The target was a metalloregulator ArsR/SmtB family transcription factor.

Target sequence: MAENAAQAAAFLKALSHQGRLMILCHLSNGERSVGELEGLLDMRQAAVSQMLARLREEGFVTNRRDGKVIYYRLKDENVSQVIGLLYKLFCEGQPAG

Starting antibody Fv, with heavy (H:) and light (L:) chains each numbered sequentially: VH: QVQLVQSGAEVKKPGSSVKVSCKASGYNATIKYMEWVRQAPGQGLEWMGIIYIKFGFIDYNQRFKGRVTITADESTSTAYMELSSLRSEDTAVYYCARPANREIKVDVLWGQGTLVTVSS VL: DIVMTQTPLSLSVTPGQPASISCRSSQSLLNDYGINLLHWYLQKPGQSPQLLIYEASNRLSGVPDRFSGSGSGTDFTLKISRVEAEDVGVYYCMQDLEFPLTFGQGTKLEIK

The two are predicted to dock like this:
């Protein structure tokens, strides 16, 4: 019980950042490259990369290389379900740019 | 199209604080983010920090050891930089900056600069 | 922090002669796309800095073709093939790979 609660609390704590949540919302329906996320968020690469590195370290996203381009996606189905709900509640209909 | 207009020059004593404002005006003046850079007289450029208003992303140059606070008011299209515990070496021109266009973010539009003089 | 080191810190050049400015970074500036996040600015006397070259080698629209950038990873060069009087000012390299964004010390270009 206490170990599961600690894991859930850590998961929620890692999500408590607007920029990182916005990245996760954009990833909820498919992979995105860093360049696509820079455009969608209108942020510098340094800021997007820093947030993606944190999300990968904390187990929310994974990546794959396709030539020179790195694509990010949600790590697994459990993450996808949580982020999918958050996307519907807060991100759906967000204007581009 | 967009202009960045900063608050006027200030003279401050060591140990005090200064708050510089930077108002965006003109076409598409909504502030999405703002950076702050300073330049001491006869010296190079030093990046101080950045704020992305919508996304809650703020980062500071740790050289300032927590003396810098960057904020923004989206409703007035104004960003602020506050530097506390001022020292004589903080005498500089302080600039706000944002990209001139979305494609090349390093092509930036600068405010006119605010001279802050710290003297005992 | 990524340290950016420029050499020389000062140049005095006869008009029509070439000039070359070096910038070294304390770590590679290549991003995940193989793009060097190294940029060159010129601050003319009494003006704010203006971008000349972005991503190591791309000339901004309106910048004369006598300016060129090269290099990769940690070593970069800005070249002016024929220096003109309007090129006077301080040249800075800057990286935006990671925060804090950092500049080189600057290279002051003067006409002999």
């Amino acid at each position: 019980m206490a170990e599961n609660a600690a894991q859930a609390a850590a998961f929620l704590k890692a999500l408590s950042h607007q920029g990182r949540l916005m990245i996760l919302c954009h990833l909820s329906n498919g992979e995105r490259s860093v360049g696509e996320l820079e455009g969608l968020l209108d942020m510098r690469q340094a800021a997007v990369s820093q947030m993606l590195a944190r999300l990968r370290e904390e187990g929310f996203v994974t990546n794959r290389r396709d030539g020179k381009v790195i694509y990010y996606r949600l790590k697994d189905e459990n993450v996808s379900q949580v982020i999918g709900l958050l996307y519907k509640l807060f991100c759906e209909g967000q204007p581009a740019g | 199209q967009v202009q960045l207009v900063q608050s006027g020059a200030e003279v401050k004593k060591p140990g005090s604080s200064v708050k510089v404002s930077c108002k965006a005006s003109g076409y598409n003046a909504t502030i999405k983010y703002m950076e702050w850079v300073r330049q001491a007289p006869g010296q190079g450029l030093e990046w101080m920090g950045i704020i992305y208003i919508k996304f809650g992303f703020i980062d500071y140059n740790q050289r300032f050891k927590g003396r810098v606070t960057i904020t923004a008011d989206e409703s007035t299209s104004t960003a602020y930089m506050e530097l506390s515990s001022l020292r004589s070496e903080d005498t500089a021109v302080y600039y706000c900056a944002r990209p001139a266009n979305r494609e090349i973010k390093v092509d930036v539009l600068w405010g006119q600069g605010t001279l802050v003089t710290v003297s005992s | 922090d990524i340290v950016m080191t420029q050499t020389p810190l000062s140049l005095s050049v006869t008009p029509g002669q070439p000039a070359s400015i070096s910038c070294r970074s304390s770590q590679s500036l290549l991003n995940d796309y193989g793009i060097n996040l190294l940029h060159w600015y010129l601050q003319k006397p009494g003006q704010s800095p203006q971008l000349l070259i972005y991503e190591a080698s791309n000339r901004l629209s309106g910048v004369p073709d006598r300016f060129s950038g090269s290099g990769s990873g940690t070593d970069f060069t800005l070249k002016i093939s024929r220096v003109e009087a309007e090129d006077v000012g301080v040249y800075y390299c800057m990286q935006d790979l990671e925060f804090p964004l950092t500049f080189g010390q600057g290279t002051k270009l003067e006409i002999k």

All structures and binding effects described here were computed, and none were measured.

## Variant 1: L:N31S

When L:N31S was modeled, the complex with the target was stabilized. In CDR-L1, asparagine had hydrogen-bonded to target Q45, whereas serine only grazed target K68. The smaller side chain may have let its neighbors settle: L:D32 gained a backbone hydrogen bond with target I70, and L:Y33 gained a hydrogen bond to target E38 and contact with Q45. This variant became the incumbent, the best design so far and the base for further swaps.

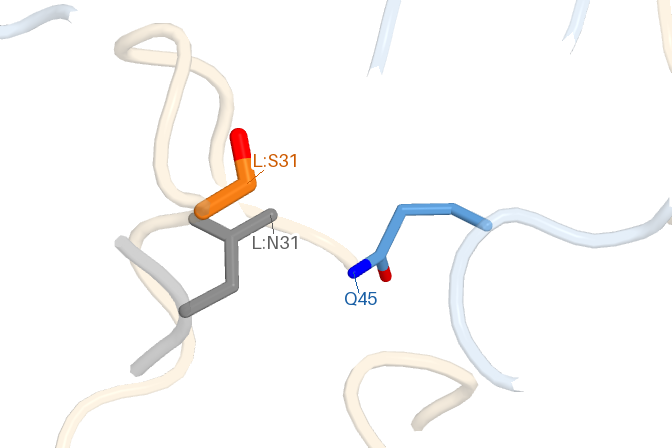
L:N31S beside target Q45, with the old side chain gray, the new one orange and the target blue. Dashes in these pictures mark polar contacts in a single prediction; a bond that most other predictions lack is treated as absent in the text.

## Variant 2: L:L37H

The predicted effect of L:L37H was unfavorable for binding. Histidine kept this CDR-L1 leucine's contact with target Q45 and added a hydrogen bond to it, but L:D32 lost its backbone bond with target I70. The local gain apparently did not repay the disturbance along the loop.

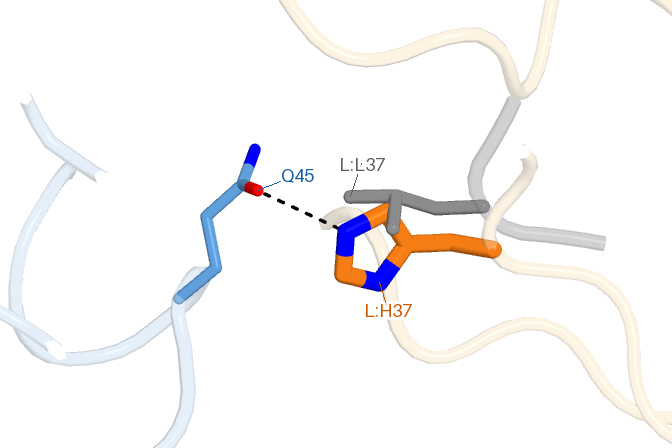
L:L37H beside target Q45.

## Variant 3: L:Y33F and L:L97I

The variant carrying L:Y33F and L:L97I was predicted to bind far less strongly than the incumbent. Lacking tyrosine's hydroxyl, L:F33 lost the hydrogen bond to target E38, along with contacts to V34 and Q45, and kept only G35. The backbone bond with target I70 also went. In CDR-L3, isoleucine skimmed target Q45 and A46 as leucine had. The contacts pointed toward L:Y33F, though neither swap was isolated.

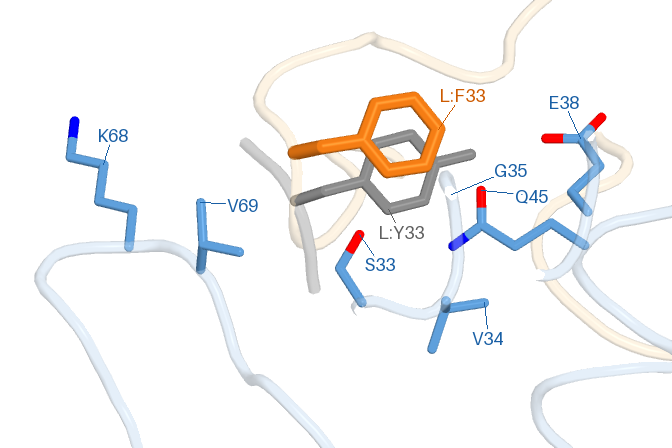
L:Y33F among target V34, G35, E38 and Q45.

## Variant 4: H:F55E

When H:F55E was modeled, the stability of the complex was about unchanged. Glutamate gave up this CDR-H2 ring's packing against target G19 and L41, but still met M22 and M43 and preserved the backbone hydrogen bond with G19. That bond needs no particular side chain, which may explain the tolerance. The incumbent was retained.

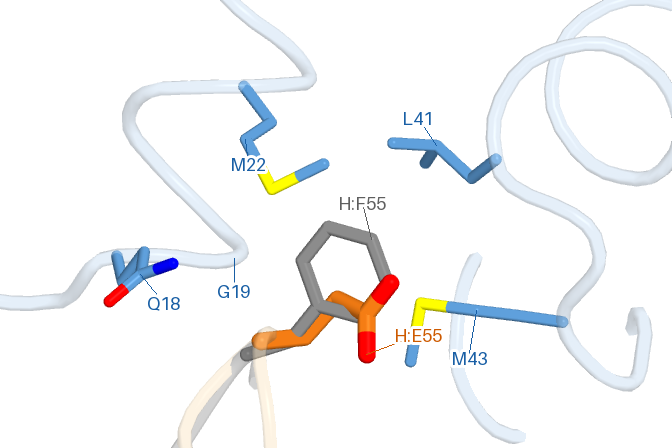
H:F55E among target G19, M22, L41 and M43.

## Variant 5: L:D96N

For L:D96N, the computed effect was strongly unfavorable. The CDR-L3 aspartate had formed a salt bridge with target R44. Asparagine is similar in size but neutral, so the missing charge was a likely cause, although the new residue could not be placed reliably.

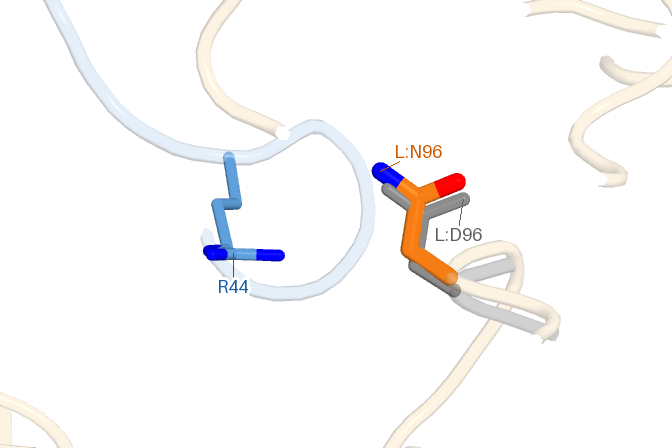
L:D96N beside target R44.

## Variant 6: H:K32Y and H:E35Y

With H:K32Y and H:E35Y, the antibody was expected to bind much less strongly. In CDR-H1, H:K32 had only brushed target D42, while H:E35 had made a salt bridge with target R44. Neither tyrosine held a consistent contact with the target. Losing an acidic partner of R44 was the likelier cause, but the pair left each swap's share unresolved.

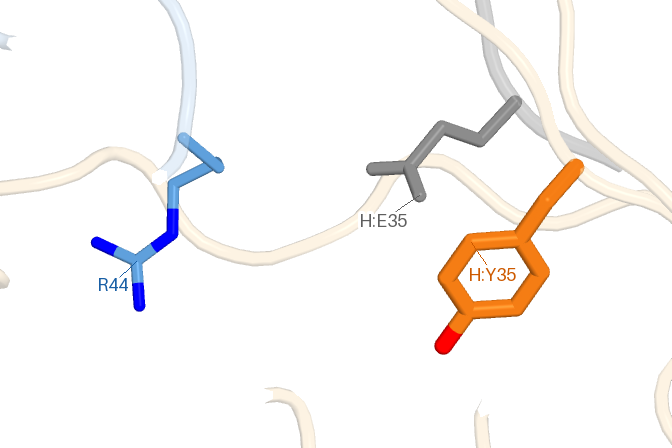
H:E35Y beside target R44.

## Variant 7: H:G56R and L:D32V

When H:G56R and L:D32V were modeled together, the complex was greatly destabilized. In CDR-H2, arginine kept glycine's backbone hydrogen bond to target H17 and added a bond to Q18. In CDR-L1, valine still touched target I70 but lost the backbone bond with it and the contact with V34. Branched valine may have suited that loop poorly, though replacing a flexible glycine could also have carried a cost.

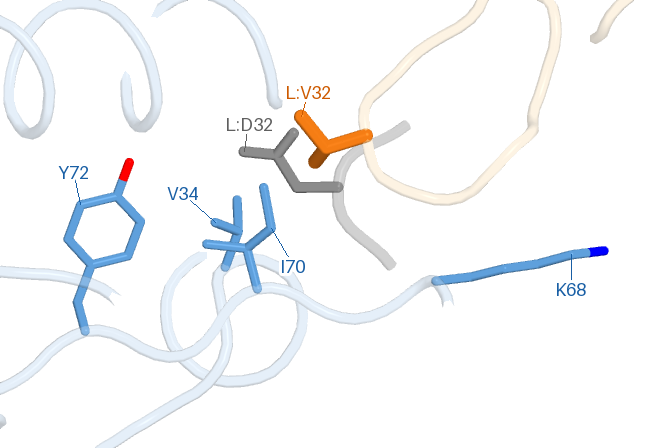
L:D32V among target V34, K68, I70 and Y72.

## Variant 8: L:D96M

The predicted effect of L:D96M was highly unfavorable. Methionine lay against target R44 but could not replace aspartate's salt bridge, and a new hydrogen bond from H:Y33 to R44 did not make up the difference. Together with L:D96N, this suggested that the position needed a negative charge.

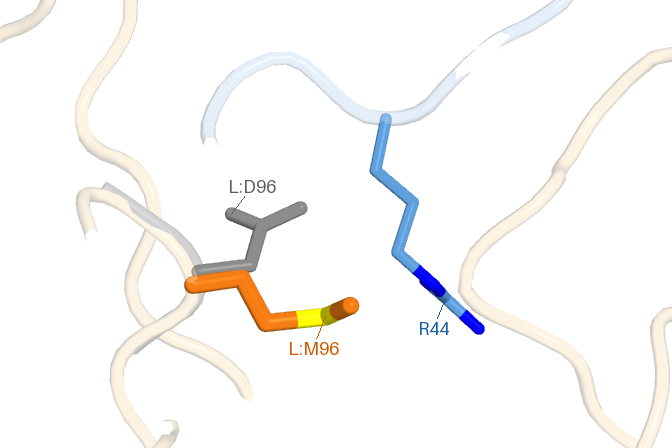
L:D96M beside target R44.

## Variant 9: H:K105H

The H:K105H variant was predicted to bind less strongly. The CDR-H3 lysine had rested against target D42 and M43, forming a salt bridge with D42. Histidine, shorter and mostly neutral, made only glancing contacts with target E38, D42 and R44. It probably lacked the reach and charge to hold that bridge.

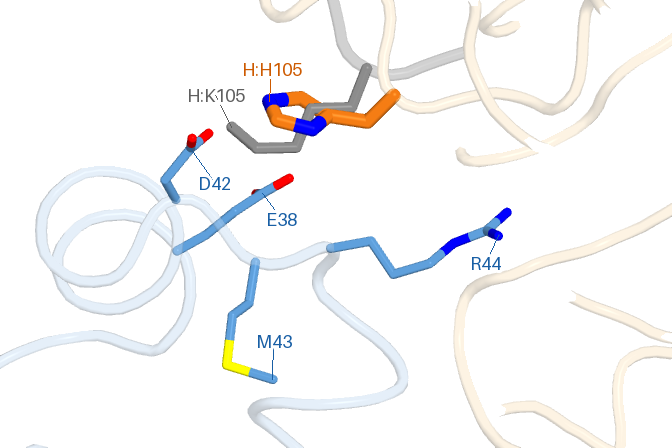
H:K105H among target E38, D42, M43 and R44.

## Variant 10: L:D32E and L:Y33N

When L:D32E and L:Y33N were modeled, the complex was stabilized. Glutamate kept aspartate's contacts with target V34 and I70, including the backbone bond, and its longer side chain reached target Y72 to form a hydrogen bond. Asparagine gave up tyrosine's contact with target Q45 but still touched V34, still bonded to E38 and added a bond to the backbone of G35. Polar contacts thus seemed to matter more here than an aromatic ring, although neither swap could be credited alone. Both joined L:N31S in the new incumbent.

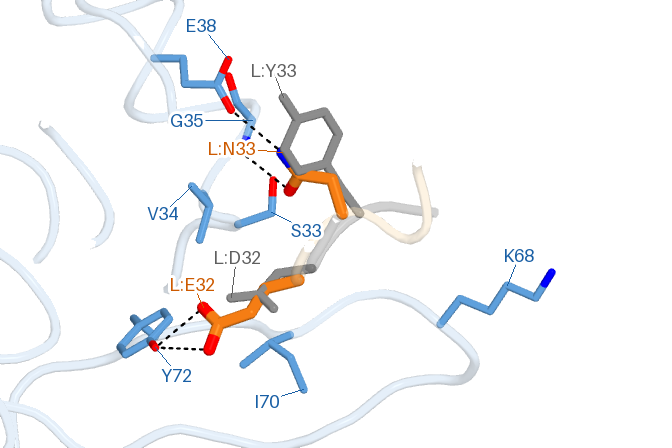
L:D32E and L:Y33N among target V34, G35, E38, I70 and Y72.

## Variant 11: L:L37H

On the new incumbent, the computed effect of L:L37H was unfavorable. Histidine met target Q45 as leucine had, but L:E32 lost its backbone bond with target I70, and L:N33 lost its hold on target V34 and the G35 backbone. As in variant 2, histidine appeared to unsettle the rest of CDR-L1.

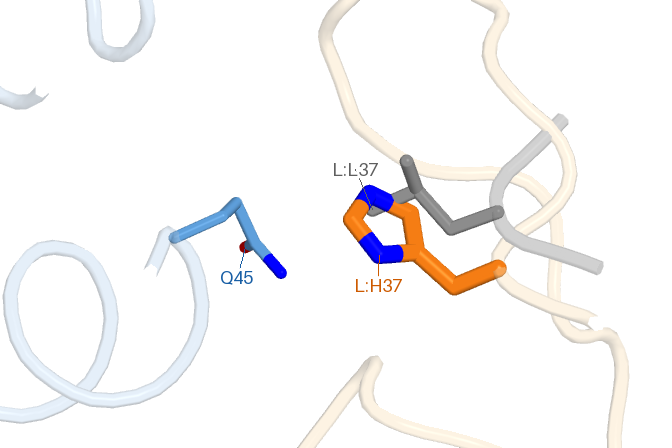
L:L37H beside target Q45.

## Variant 12: L:S31N

The L:S31N variant, which restored the starting residue, was expected to bind less strongly. A faint contact with target K68 gave way to a faint one with Q45. Nearby, L:N33 lost its contact with target V34 and its hydrogen bonds to G35 and E38. This supported the idea that serine helped indirectly, by accommodating its neighbors.

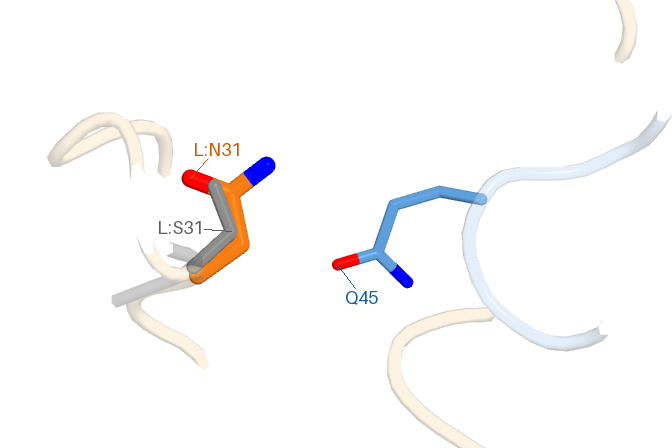
L:S31N beside target Q45.

## Variant 13: H:K105R

When H:K105R was modeled, the complex was destabilized. Arginine kept the salt bridge with target D42 and added one with E38, yet lost lysine's close packing against D42 and R44. L:L101 also lost contact with target R44. The bulkier head group may have fitted less well, so positive charge alone seemed insufficient.

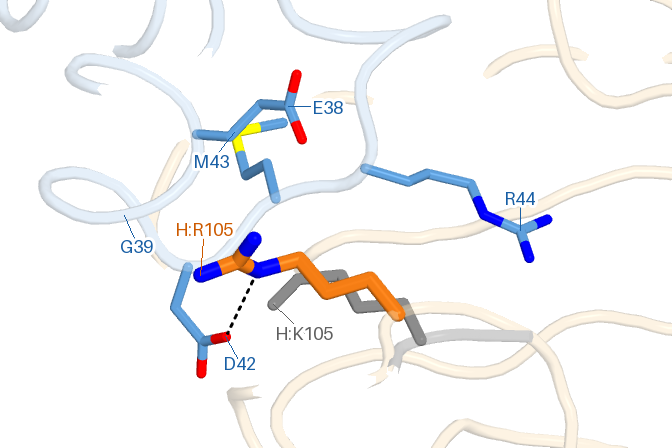
H:K105R among target E38, D42, M43 and R44.

## Variant 14: H:K105D

For H:K105D, the predicted effect was strongly unfavorable. Aspartate hydrogen-bonded to the backbone of target R44 but lost lysine's bridge with D42 and contact with M43. New salt bridges from H:K32 to target D42 and from H:D107 to target R44 did not compensate. A short, negative side chain probably suited the acidic surroundings of target E38 and D42 poorly.

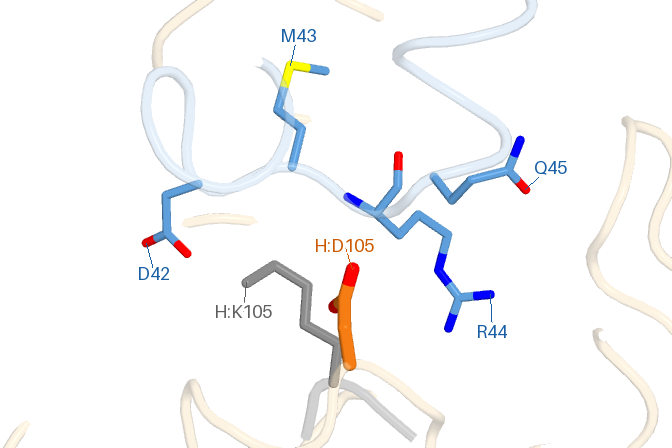
H:K105D among target D42, M43, R44 and Q45.

## Variant 15: L:L97N

The L:L97N variant was predicted to bind about as strongly as the incumbent. Both leucine and asparagine only skimmed target Q45 and A46, which may explain why this CDR-L3 position accepted a polar residue. L:E32 gained a hydrogen bond to target S49 without evident benefit, and the swap was not carried forward.

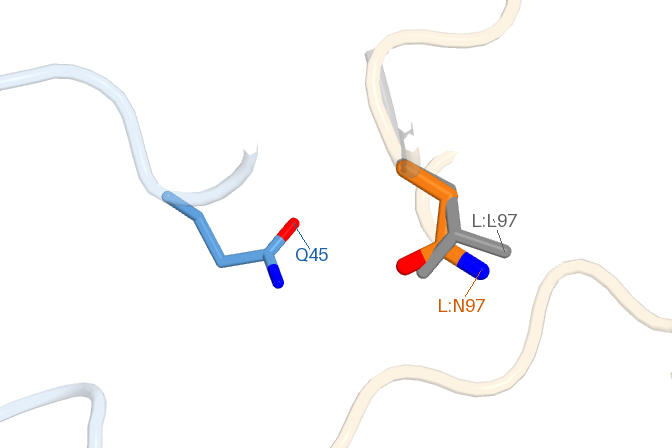
L:L97N beside target Q45.

## Variant 16: L:L101E

When L:L101E was modeled, the complex lost stability. The CDR-L3 leucine had lain against target R44. Glutamate formed a salt bridge with it instead, as did H:D107, while hydrogen bonds to the target backbone at G39 and I70 disappeared. With H:E35 and L:D96 already paired with R44, more acid may have crowded like charges together and sacrificed useful nonpolar contact.

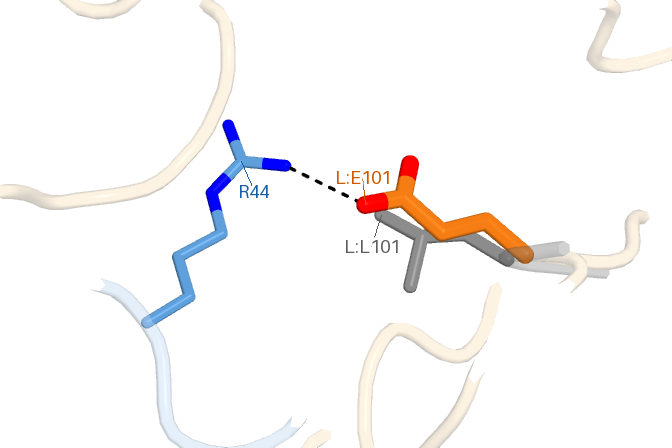
L:L101E beside target R44.

## Variant 17: L:S31N and L:L37H

The combined effect of L:S31N and L:L37H was computed to be unfavorable. Asparagine grazed target Q45 where serine had grazed K68, and histidine kept leucine's contact with Q45. CDR-L1 again lost its bonds to the target backbone at I70 and G35 and the contact between L:N33 and target V34. Each swap had fared worse alone, and neither rescued the other.

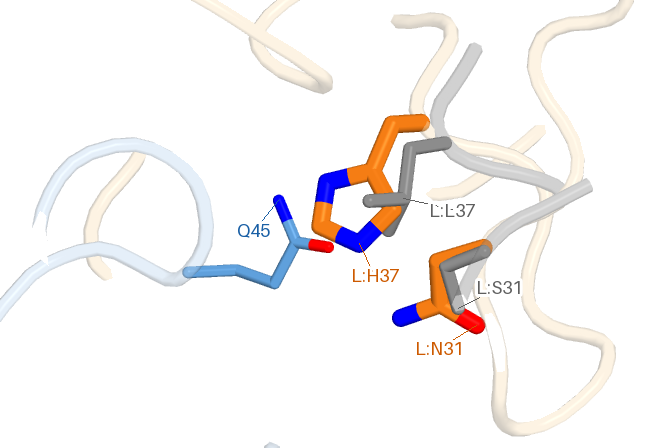
L:S31N and L:L37H beside target Q45.

## Variant 18: H:E35W

The H:E35W variant was predicted to bind far less strongly. Tryptophan lost glutamate's salt bridge with target R44 and found no lasting contact of its own. Elsewhere, H:R102 lost its bridge with target D42. As with the tyrosine in variant 6, a large neutral ring seemed unable to stand in for the acid, and here the position was changed alone.

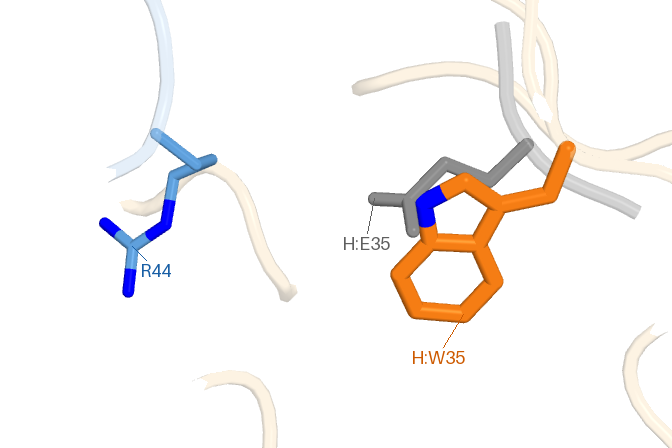
H:E35W beside target R44.

## The final design and what the predictions favored

The best design overall was variant 10, which carried L:N31S, L:D32E and L:Y33N. It was predicted to bind far better than the start, with moderate confidence in its modeled interface.

Final sequence: VH: QVQLVQSGAEVKKPGSSVKVSCKASGYNATIKYMEWVRQAPGQGLEWMGIIYIKFGFIDYNQRFKGRVTITADESTSTAYMELSSLRSEDTAVYYCARPANREIKVDVLWGQGTLVTVSS VL: DIVMTQTPLSLSVTPGQPASISCRSSQSLLSENGINLLHWYLQKPGQSPQLLIYEASNRLSGVPDRFSGSGSGTDFTLKISRVEAEDVGVYYCMQDLEFPLTFGQGTKLEIK

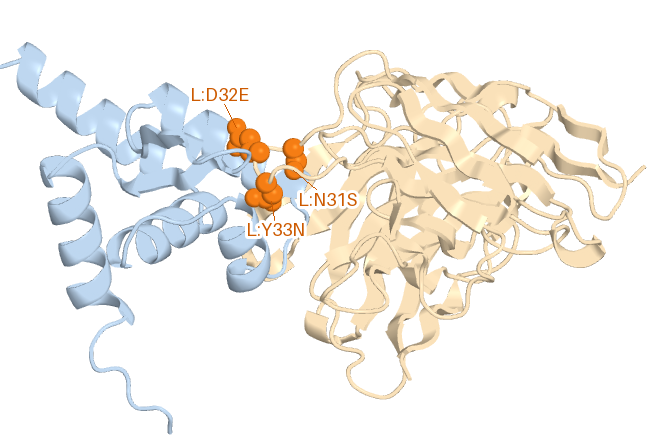
The whole final complex, with the target pale blue, the binder pale orange and the side chains changed by L:N31S, L:D32E and L:Y33N as orange spheres.

The predictions favored a binder that matched the charges of target R44 and D42. R44 was best served by acids at H:E35 and L:D96, with nonpolar contact from L:F99 and L:L101. D42 paired with H:R102 and H:K105, where lysine was preferred to histidine, arginine and especially aspartate. Alongside, H:Y52, H:F55 and H:F57 covered target M43; of these, only H:F55 was varied, and it tolerated glutamate.

In CDR-L1, the predictions favored small L:S31, nonpolar L:L37 against target Q45, and the polar pair L:E32 and L:N33. That pair hydrogen-bonded to the target strand at I70 and Y72 and to the helix at G35 and E38. The peripheral CDR-L3 residue L:L97 allowed more freedom.

The models argued against removing either acid beside target R44, adding another in place of L:L101, or introducing L:N31 or L:H37. An added hydrogen bond or salt bridge often came with weaker predicted binding when it cost existing contacts, so the favored swaps were those that extended CDR-L1's hold while leaving the charged center intact.